The binder covers a mostly helical patch on a metalloprotease, where charged side chains lie among a few hydrophobic ones beside a short loop. It is a nanobody (VHH), numbered sequentially along the chain rather than by an antibody scheme. Every structure and effect on binding below is a computed estimate, not a measurement.

Target: MKITVQRSGGVAGTKKTWTIRPEPPEDTDRWQPLIEACPWDAAAATGGATGQPDRFMYSIRADQRRAVLPEHELTGPWRDLVESARAAAEEEAPPELT

Starting nanobody: QVQLVESGGGLVQAGGSLRLSCTASGRTVSDYNMAWFRQAPGKERDRVSAIYRLDGETWYHDSVKGRFTISRDNAKNTVYLQMNSLKPEDTAVYYCAALDFRSRSGGRPAFYWGQGTQVTVSS

At the start, the binder's CDR2 covers target T75 to D80, with binder D55 and E57 forming salt bridges to target R79. Binder R47, in the framework, pairs with target D80, and N33 in CDR1 hydrogen-bonds to target E83. CDR3 reaches target R30, D80, S84, A87 and E91. All mutations are in the binder, and each round is built on and compared with the baseline, the best design so far.

## Round 1: Y52F

For the Y52F variant, we'd expect weaker binding than the baseline's. In CDR2, Y52 lies against target R79 and hydrogen-bonds to D80 and the G76 backbone. Phenylalanine lacks the hydroxyl, which may help anchor this particular design, but the variant cannot be placed reliably enough to tell. The baseline stays.

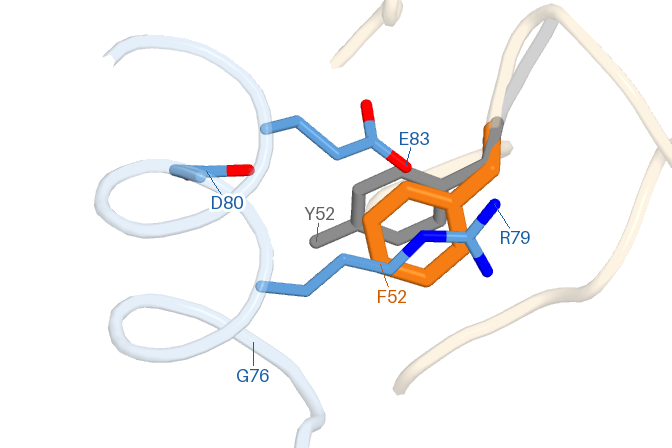
Y52F overlaid on the baseline pose near target G76, R79, D80 and E83, with the old side chain gray, the new one orange and target residues blue. Dashes in these pictures mark polar contacts in a single prediction; some don't hold up in repeat predictions, and the text doesn't count them.

## Round 2: D55Y

The predicted effect of D55Y is to weaken binding. D55 in CDR2 forms a salt bridge with target R79, which a neutral, bulky tyrosine cannot replace. Lost charge pairing is a plausible cause, although the new geometry is uncertain. D55 stays.

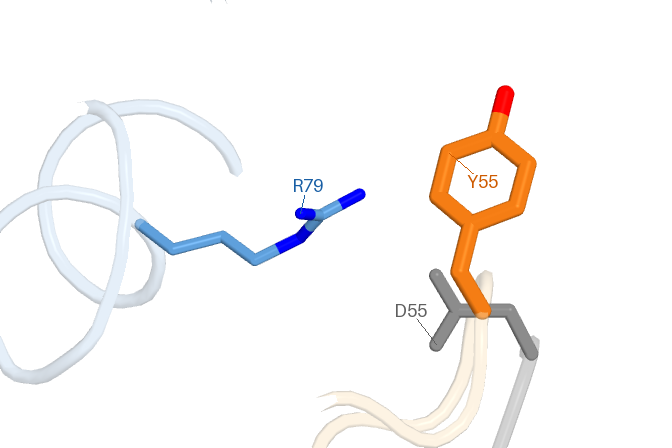
D55Y beside target R79.

## Round 3: D55G+R102S+G107D

For binding to the target, D55G+R102S+G107D is predicted to be harmful. D55 again loses the charge that pairs with target R79. In CDR3, R102 only grazes target R30 and E91, and G107 skims target P25, E26 and D29, where an added acid could be repelled. The variant has no dependable placement, the effects cannot be separated, and none of the mutations is kept.

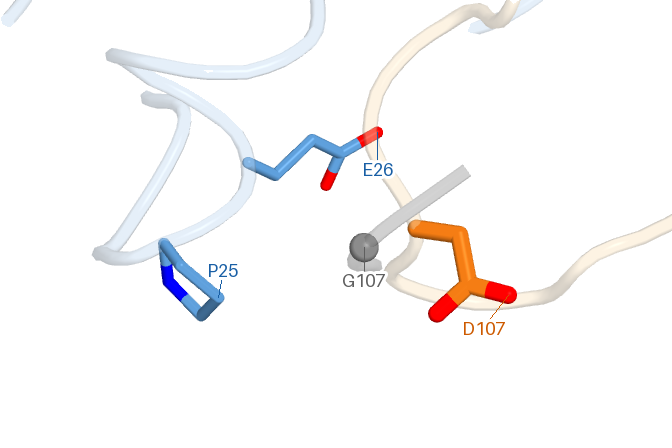
G107D overlaid on the baseline pose near target P25 and E26.

## Round 4: G107S

Under G107S, the modelled interaction is essentially unaffected. The glycine's faint contacts with target P25, E26 and D29 give way to a serine with no consistent partner. Binder R104 gains a hydrogen bond to the target E91 backbone, to no evident benefit. The baseline is unchanged.

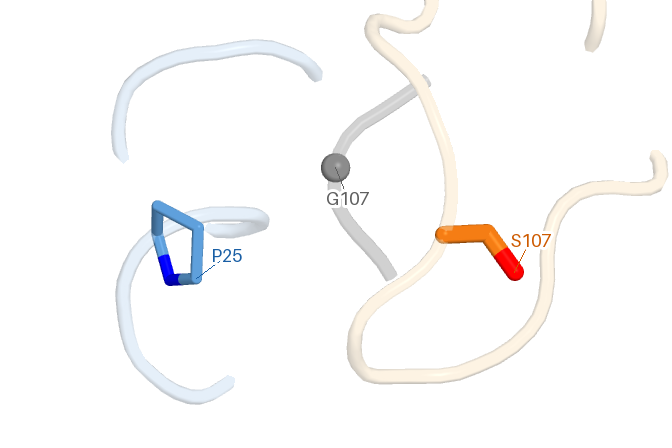
G107S near target P25.

## Round 5: F101I+R108G

For F101I+R108G, we'd expect stronger binding than the baseline's. F101 rests on target S84 and A87, with a backbone hydrogen bond to R30, whereas I101 sits against E83 and S84. Position 108 goes from brushing target R30 to brushing R30 and W31.

The pose shifts, bringing binder P109 onto target W31 and L34, and binder R47 onto target G76. Removing a large positive side chain near R30 may let CDR3 settle on that hydrophobic patch, though this round alone cannot divide the credit. Both mutations enter the baseline.

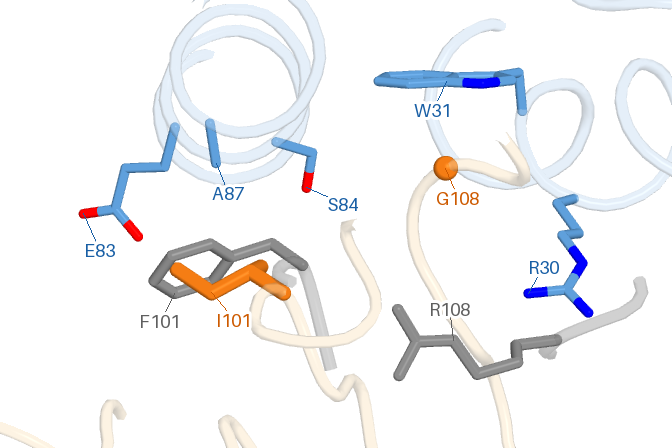
F101I+R108G with target R30, W31, E83, S84 and A87.

## Round 6: I101F

I101F leaves predicted binding about as it is. The restored phenylalanine meets target E83 and S84, just as isoleucine does. Because this variant differs from the start only by R108G, it points to that mutation as the main source of the previous gain. The baseline keeps I101.

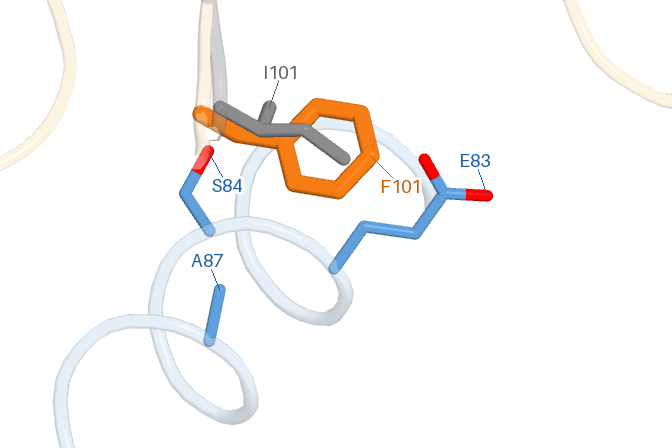
I101F with target E83, S84 and A87.

## Round 7: Y52W+I101K+P109F

Y52W+I101K+P109F is predicted to be very harmful to binding. In the baseline, Y52 hydrogen-bonds to target G76 and D80, I101 meets target E83 and S84, and P109 nestles against target W31, L34 and S84. Larger rings may crowd these sites, and lysine adds a charge, but no reliable complex emerges to show which matters. All are dropped.

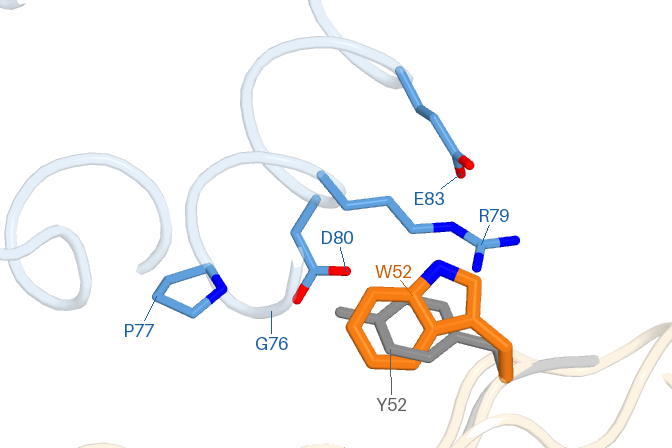
Y52W overlaid on the baseline pose among target G76, P77, R79, D80 and E83.

## Round 8: A110F

Under A110F, interaction with the target is predicted to be favoured. A110 in CDR3 hardly reaches target R30, while phenylalanine lies against it. An aromatic face suits arginine's long chain and flat, positive tip, which probably explains the gain. F110 joins the baseline.

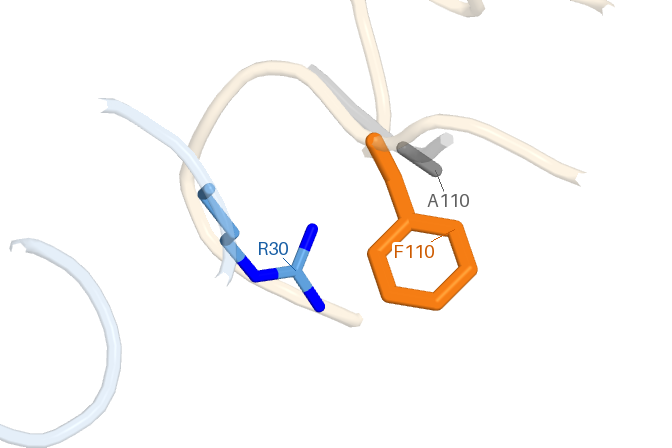
A110F beside target R30.

## Round 9: G108R+P109V+F110K

For G108R+P109V+F110K, we'd expect far weaker binding than the baseline's. This stretch holds target R30 through a backbone hydrogen bond from G108 and the rings of P109 and F110. The mutations remove those rings and put positive charges near an arginine. Either could hurt, and the variant's position is unresolved. The baseline stands.

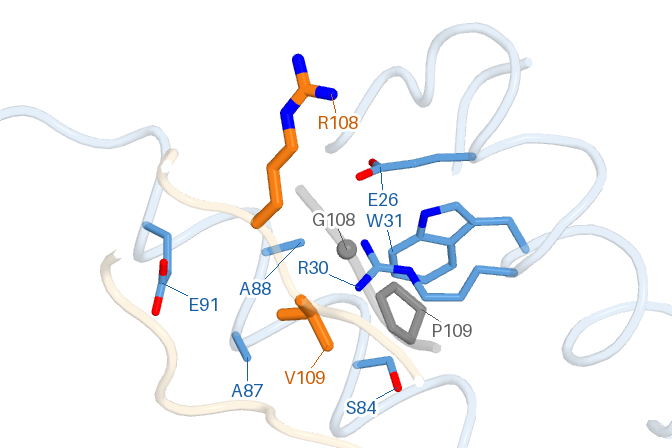
G108R and P109V with target E26, R30, W31, S84, A87, A88 and E91.

## Round 10: R104M

R104M makes no appreciable difference to computed binding. Neither arginine nor methionine keeps a lasting target contact here, so this CDR3 position seems to matter little in the current pose. Binder S105 gains a hydrogen bond to target R30 without changing the outcome. R104 stays.

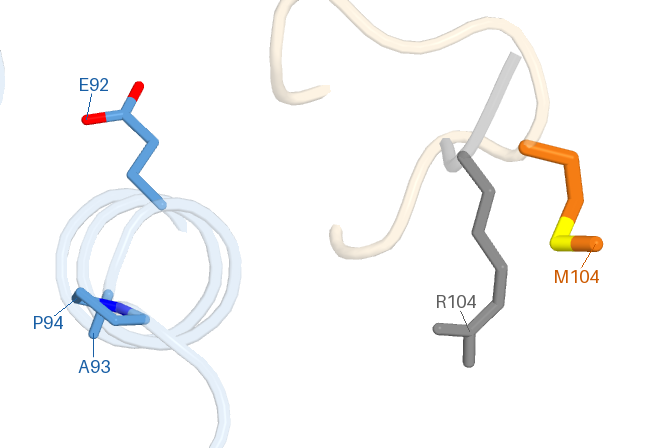
R104M near target E92, A93 and P94.

## Round 11: Y52Q+P109W

For predicted binding, Y52Q+P109W is very harmful. Glutamine removes the ring lying against target R79 and D80, while tryptophan puts a much larger group where P109 fits among target R30, W31, L34 and S84. The new contacts are too uncertain to read, so neither mutation can be singled out. Both are discarded.

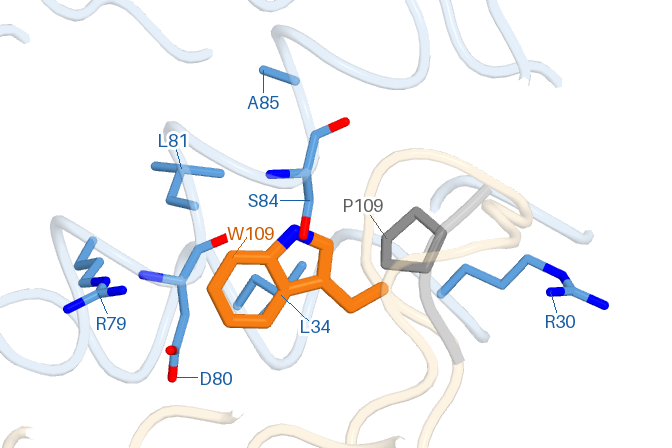
P109W overlaid on the baseline pose among target R30, L34, R79, D80, L81, S84 and A85.

## Round 12: P109V

Under P109V, the modelled interaction is strongly disfavoured. Proline contacts target R30, W31, L34 and S84, but with valine the binder finds no convincing placement. Valine is also small and hydrophobic, so proline's ring shape or its restraint on the backbone probably matters. This mutation alone could account for round 9, though the others there may also hurt. P109 stays.

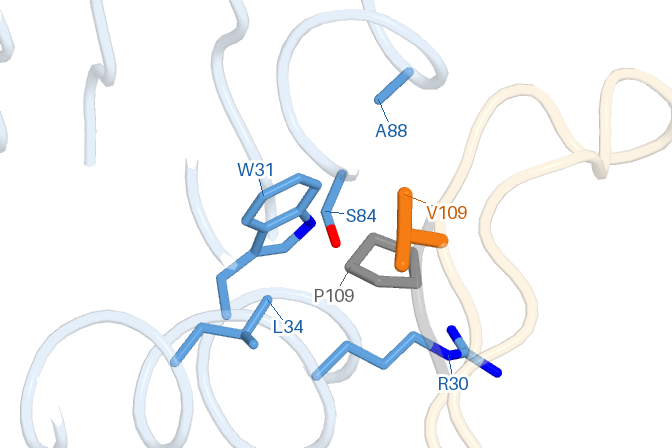
P109V with target R30, W31, L34, S84 and A88.

## Round 13: L99Y

For L99Y, we'd expect much weaker binding than the baseline's. L99 in CDR3 touches target L34 and D80. Tyrosine stays against D80 and adds a hydrogen bond to it, but leaves L34. The pose shifts, and binder N33 loses its hydrogen bond to target E83. The larger side chain seems to disturb more than its new bond repays, and L99 is retained.

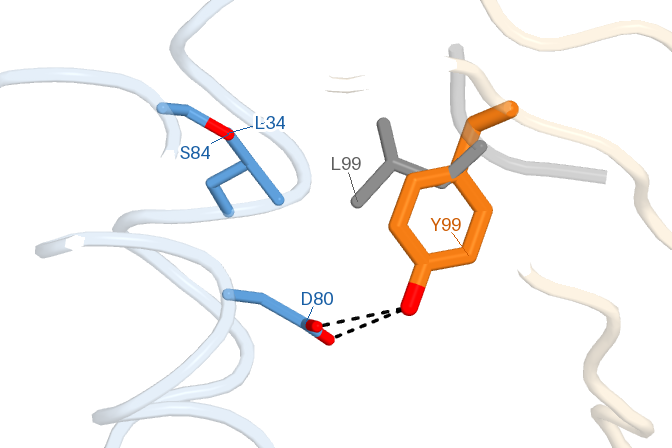
L99Y with target L34, D80 and S84.

## Round 14: Y52D+G108N

The expected effect of Y52D+G108N is to weaken binding greatly. Aspartate replaces the aromatic contact with target R79 and D80 by a negative charge that D80 may repel. Asparagine may disfavour the backbone shape that lets G108 hydrogen-bond to target R30. Without a trustworthy pose these remain possibilities, and the baseline holds.

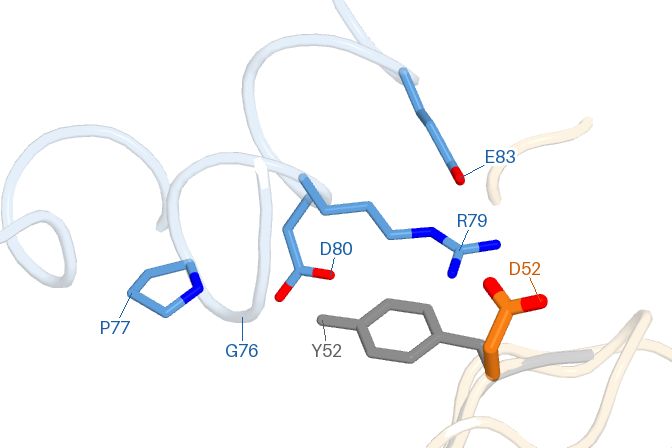
Y52D overlaid on the baseline pose among target G76, P77, R79, D80 and E83.

## Round 15: I101F+G107S

I101F+G107S is computed to be harmful to binding. Position 101 moves from target E83 and S84 to S84 and A87. G107 only skims target E26 and R30, whereas S107 rests against R30 and hydrogen-bonds to it through its own backbone. Each mutation is neutral alone on an earlier baseline, and the contacts do not clearly explain the loss here. The pair is dropped.

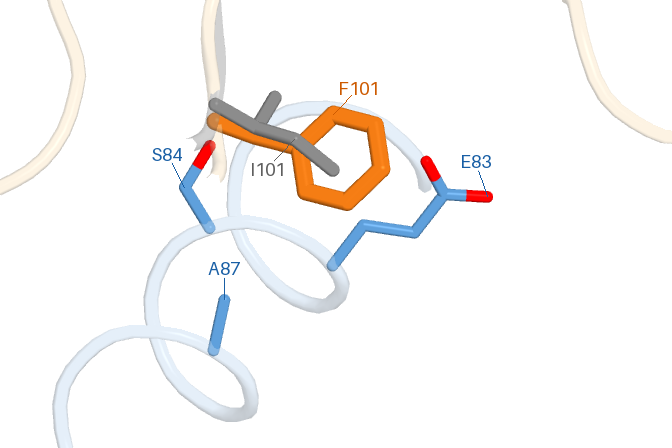
I101F with target E83, S84 and A87.

## Round 16: F110L

Under F110L, the predicted interaction is largely unaffected. Leucine makes only glancing contact with target R30, where phenylalanine lies against it. An aromatic ring therefore seems optional, and the gain over alanine may owe something to hydrophobic bulk in general. The baseline keeps F110.

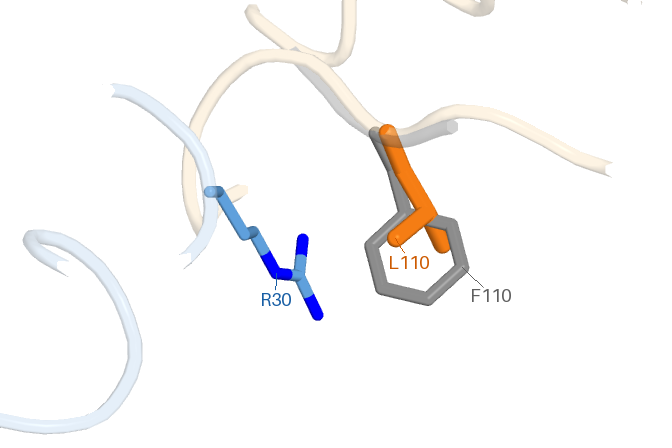
F110L beside target R30.

## Round 17: L99Y+F110Y

For L99Y+F110Y, we'd expect weaker binding than the baseline's. Y99 again trades target L34 for a hydrogen bond to D80, and binder N33 again loses target E83. Y110 stays against target R30 and hydrogen-bonds to it, as does the backbone of binder S105. The loss is smaller than with L99Y alone, suggesting partial compensation by F110Y. Neither is kept.

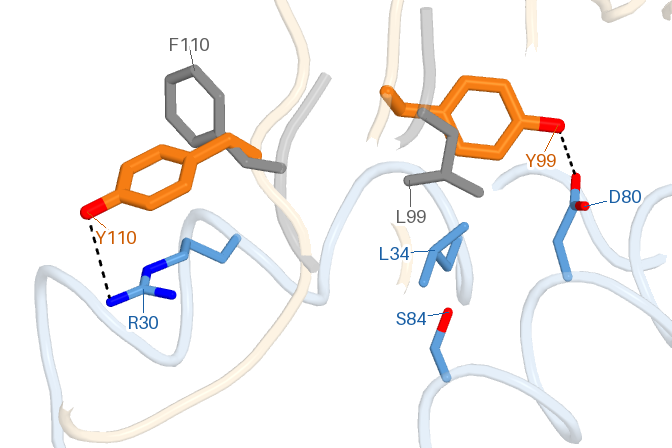
L99Y+F110Y with target R30, L34, D80 and S84.

## Round 18: Y52F

The predicted effect of Y52F on this baseline is to strengthen binding. Phenylalanine gives up tyrosine's hydrogen bonds to target G76 and D80 and lies against G76 and R79. Meanwhile binder N33 gains a hydrogen bond to target D80, and binder E57 gains one to target T75.

The same mutation is unfavourable in round 1. Perhaps the remodelled CDR3 now steadies the complex enough for neighbouring polar groups to take over from the hydroxyl. F52 enters the baseline.

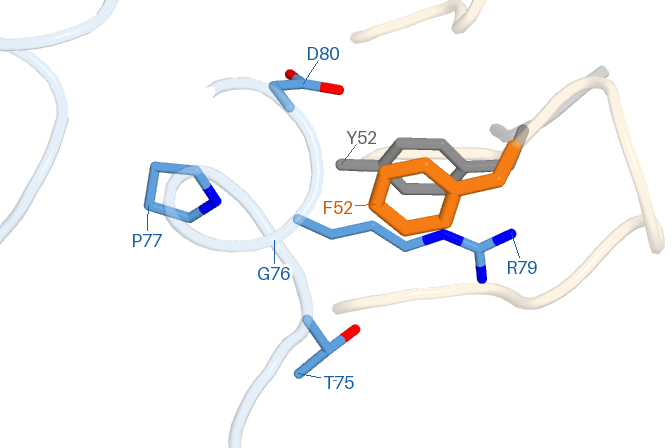
Y52F with target T75, G76, P77, R79 and D80.

## Round 19: S103G+G107S+F110W

Under S103G+G107S+F110W, the modelled interaction is favoured. S103 has no stable partner, while G103 just reaches target R30. S107 hydrogen-bonds to R30 in place of the glycine's backbone bond, and W110 extends the contact with R30 to target D29. Binder G106 loses its backbone bond to R30. A broader ring and a readjusted loop may fit around the arginine better, but no single mutation can be credited. All are carried forward.

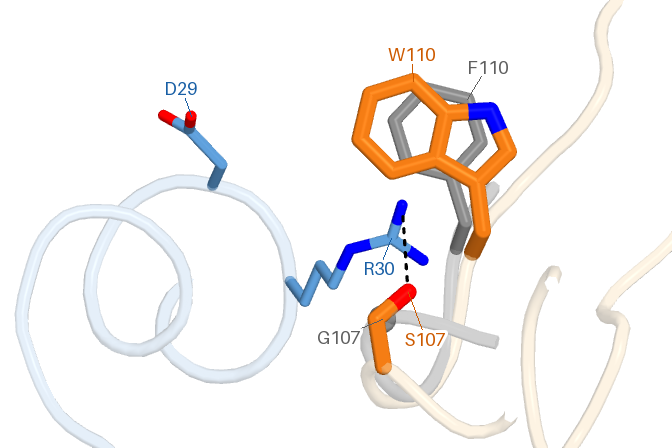
G107S and F110W with target D29 and R30.

## The resulting design

The best design overall is that of round 19, which carries Y52F+F101I+S103G+G107S+R108G+A110W relative to the start. Its predicted binding is far better than the starting design's, and its interface is modelled with confidence.

Final nanobody: QVQLVESGGGLVQAGGSLRLSCTASGRTVSDYNMAWFRQAPGKERDRVSAIFRLDGETWYHDSVKGRFTISRDNAKNTVYLQMNSLKPEDTAVYYCAALDIRGRSGSGPWFYWGQGTQVTVSS

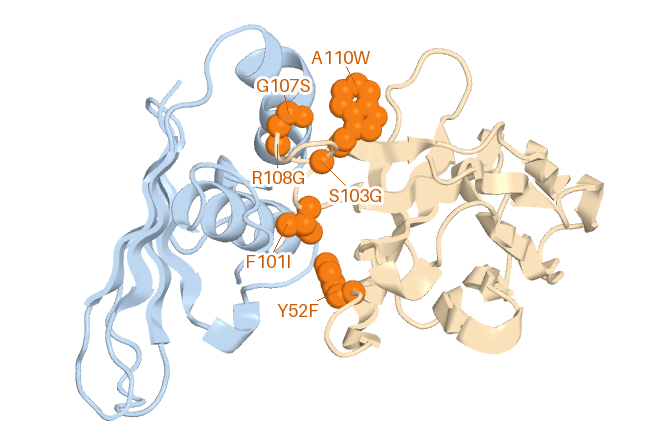
The whole final complex, with the target pale blue, the binder pale orange and side chains that differ from the start as orange spheres.

## What this target wants

Around target T75 to E83, the predictions favour complementary charges alongside aromatic rings. Acidic binder D55 and E57 pair with target R79, basic R47 pairs with target D80, and polar N33 hydrogen-bonds to target D80 and E83. Binder F52 and W59 cover the surface around target G76. Of these binder positions, only 52 and 55 are tested by mutation, and phenylalanine outperforms tyrosine at 52 only after CDR3 has changed.

Around target R30, W31 and L34, they favour a closely fitting CDR3, with leucine at 99, glycine at 108, proline at 109 and a large hydrophobic residue at 110. Binder F111 adds contact with target L34, I101 lies against target E83 and S84, and S107 offers target R30 a small polar partner.

The predictions argue against replacing P109, putting tyrosine at 99 or removing the acid at 55. Positive charges near target R30, and tryptophan, glutamine or aspartate at binder 52, also look unfavourable, though that evidence comes mostly from combined mutations. An added hydrogen bond does not reliably improve predicted binding, and a mutation rejected on one baseline can be worth retesting once the pose has moved.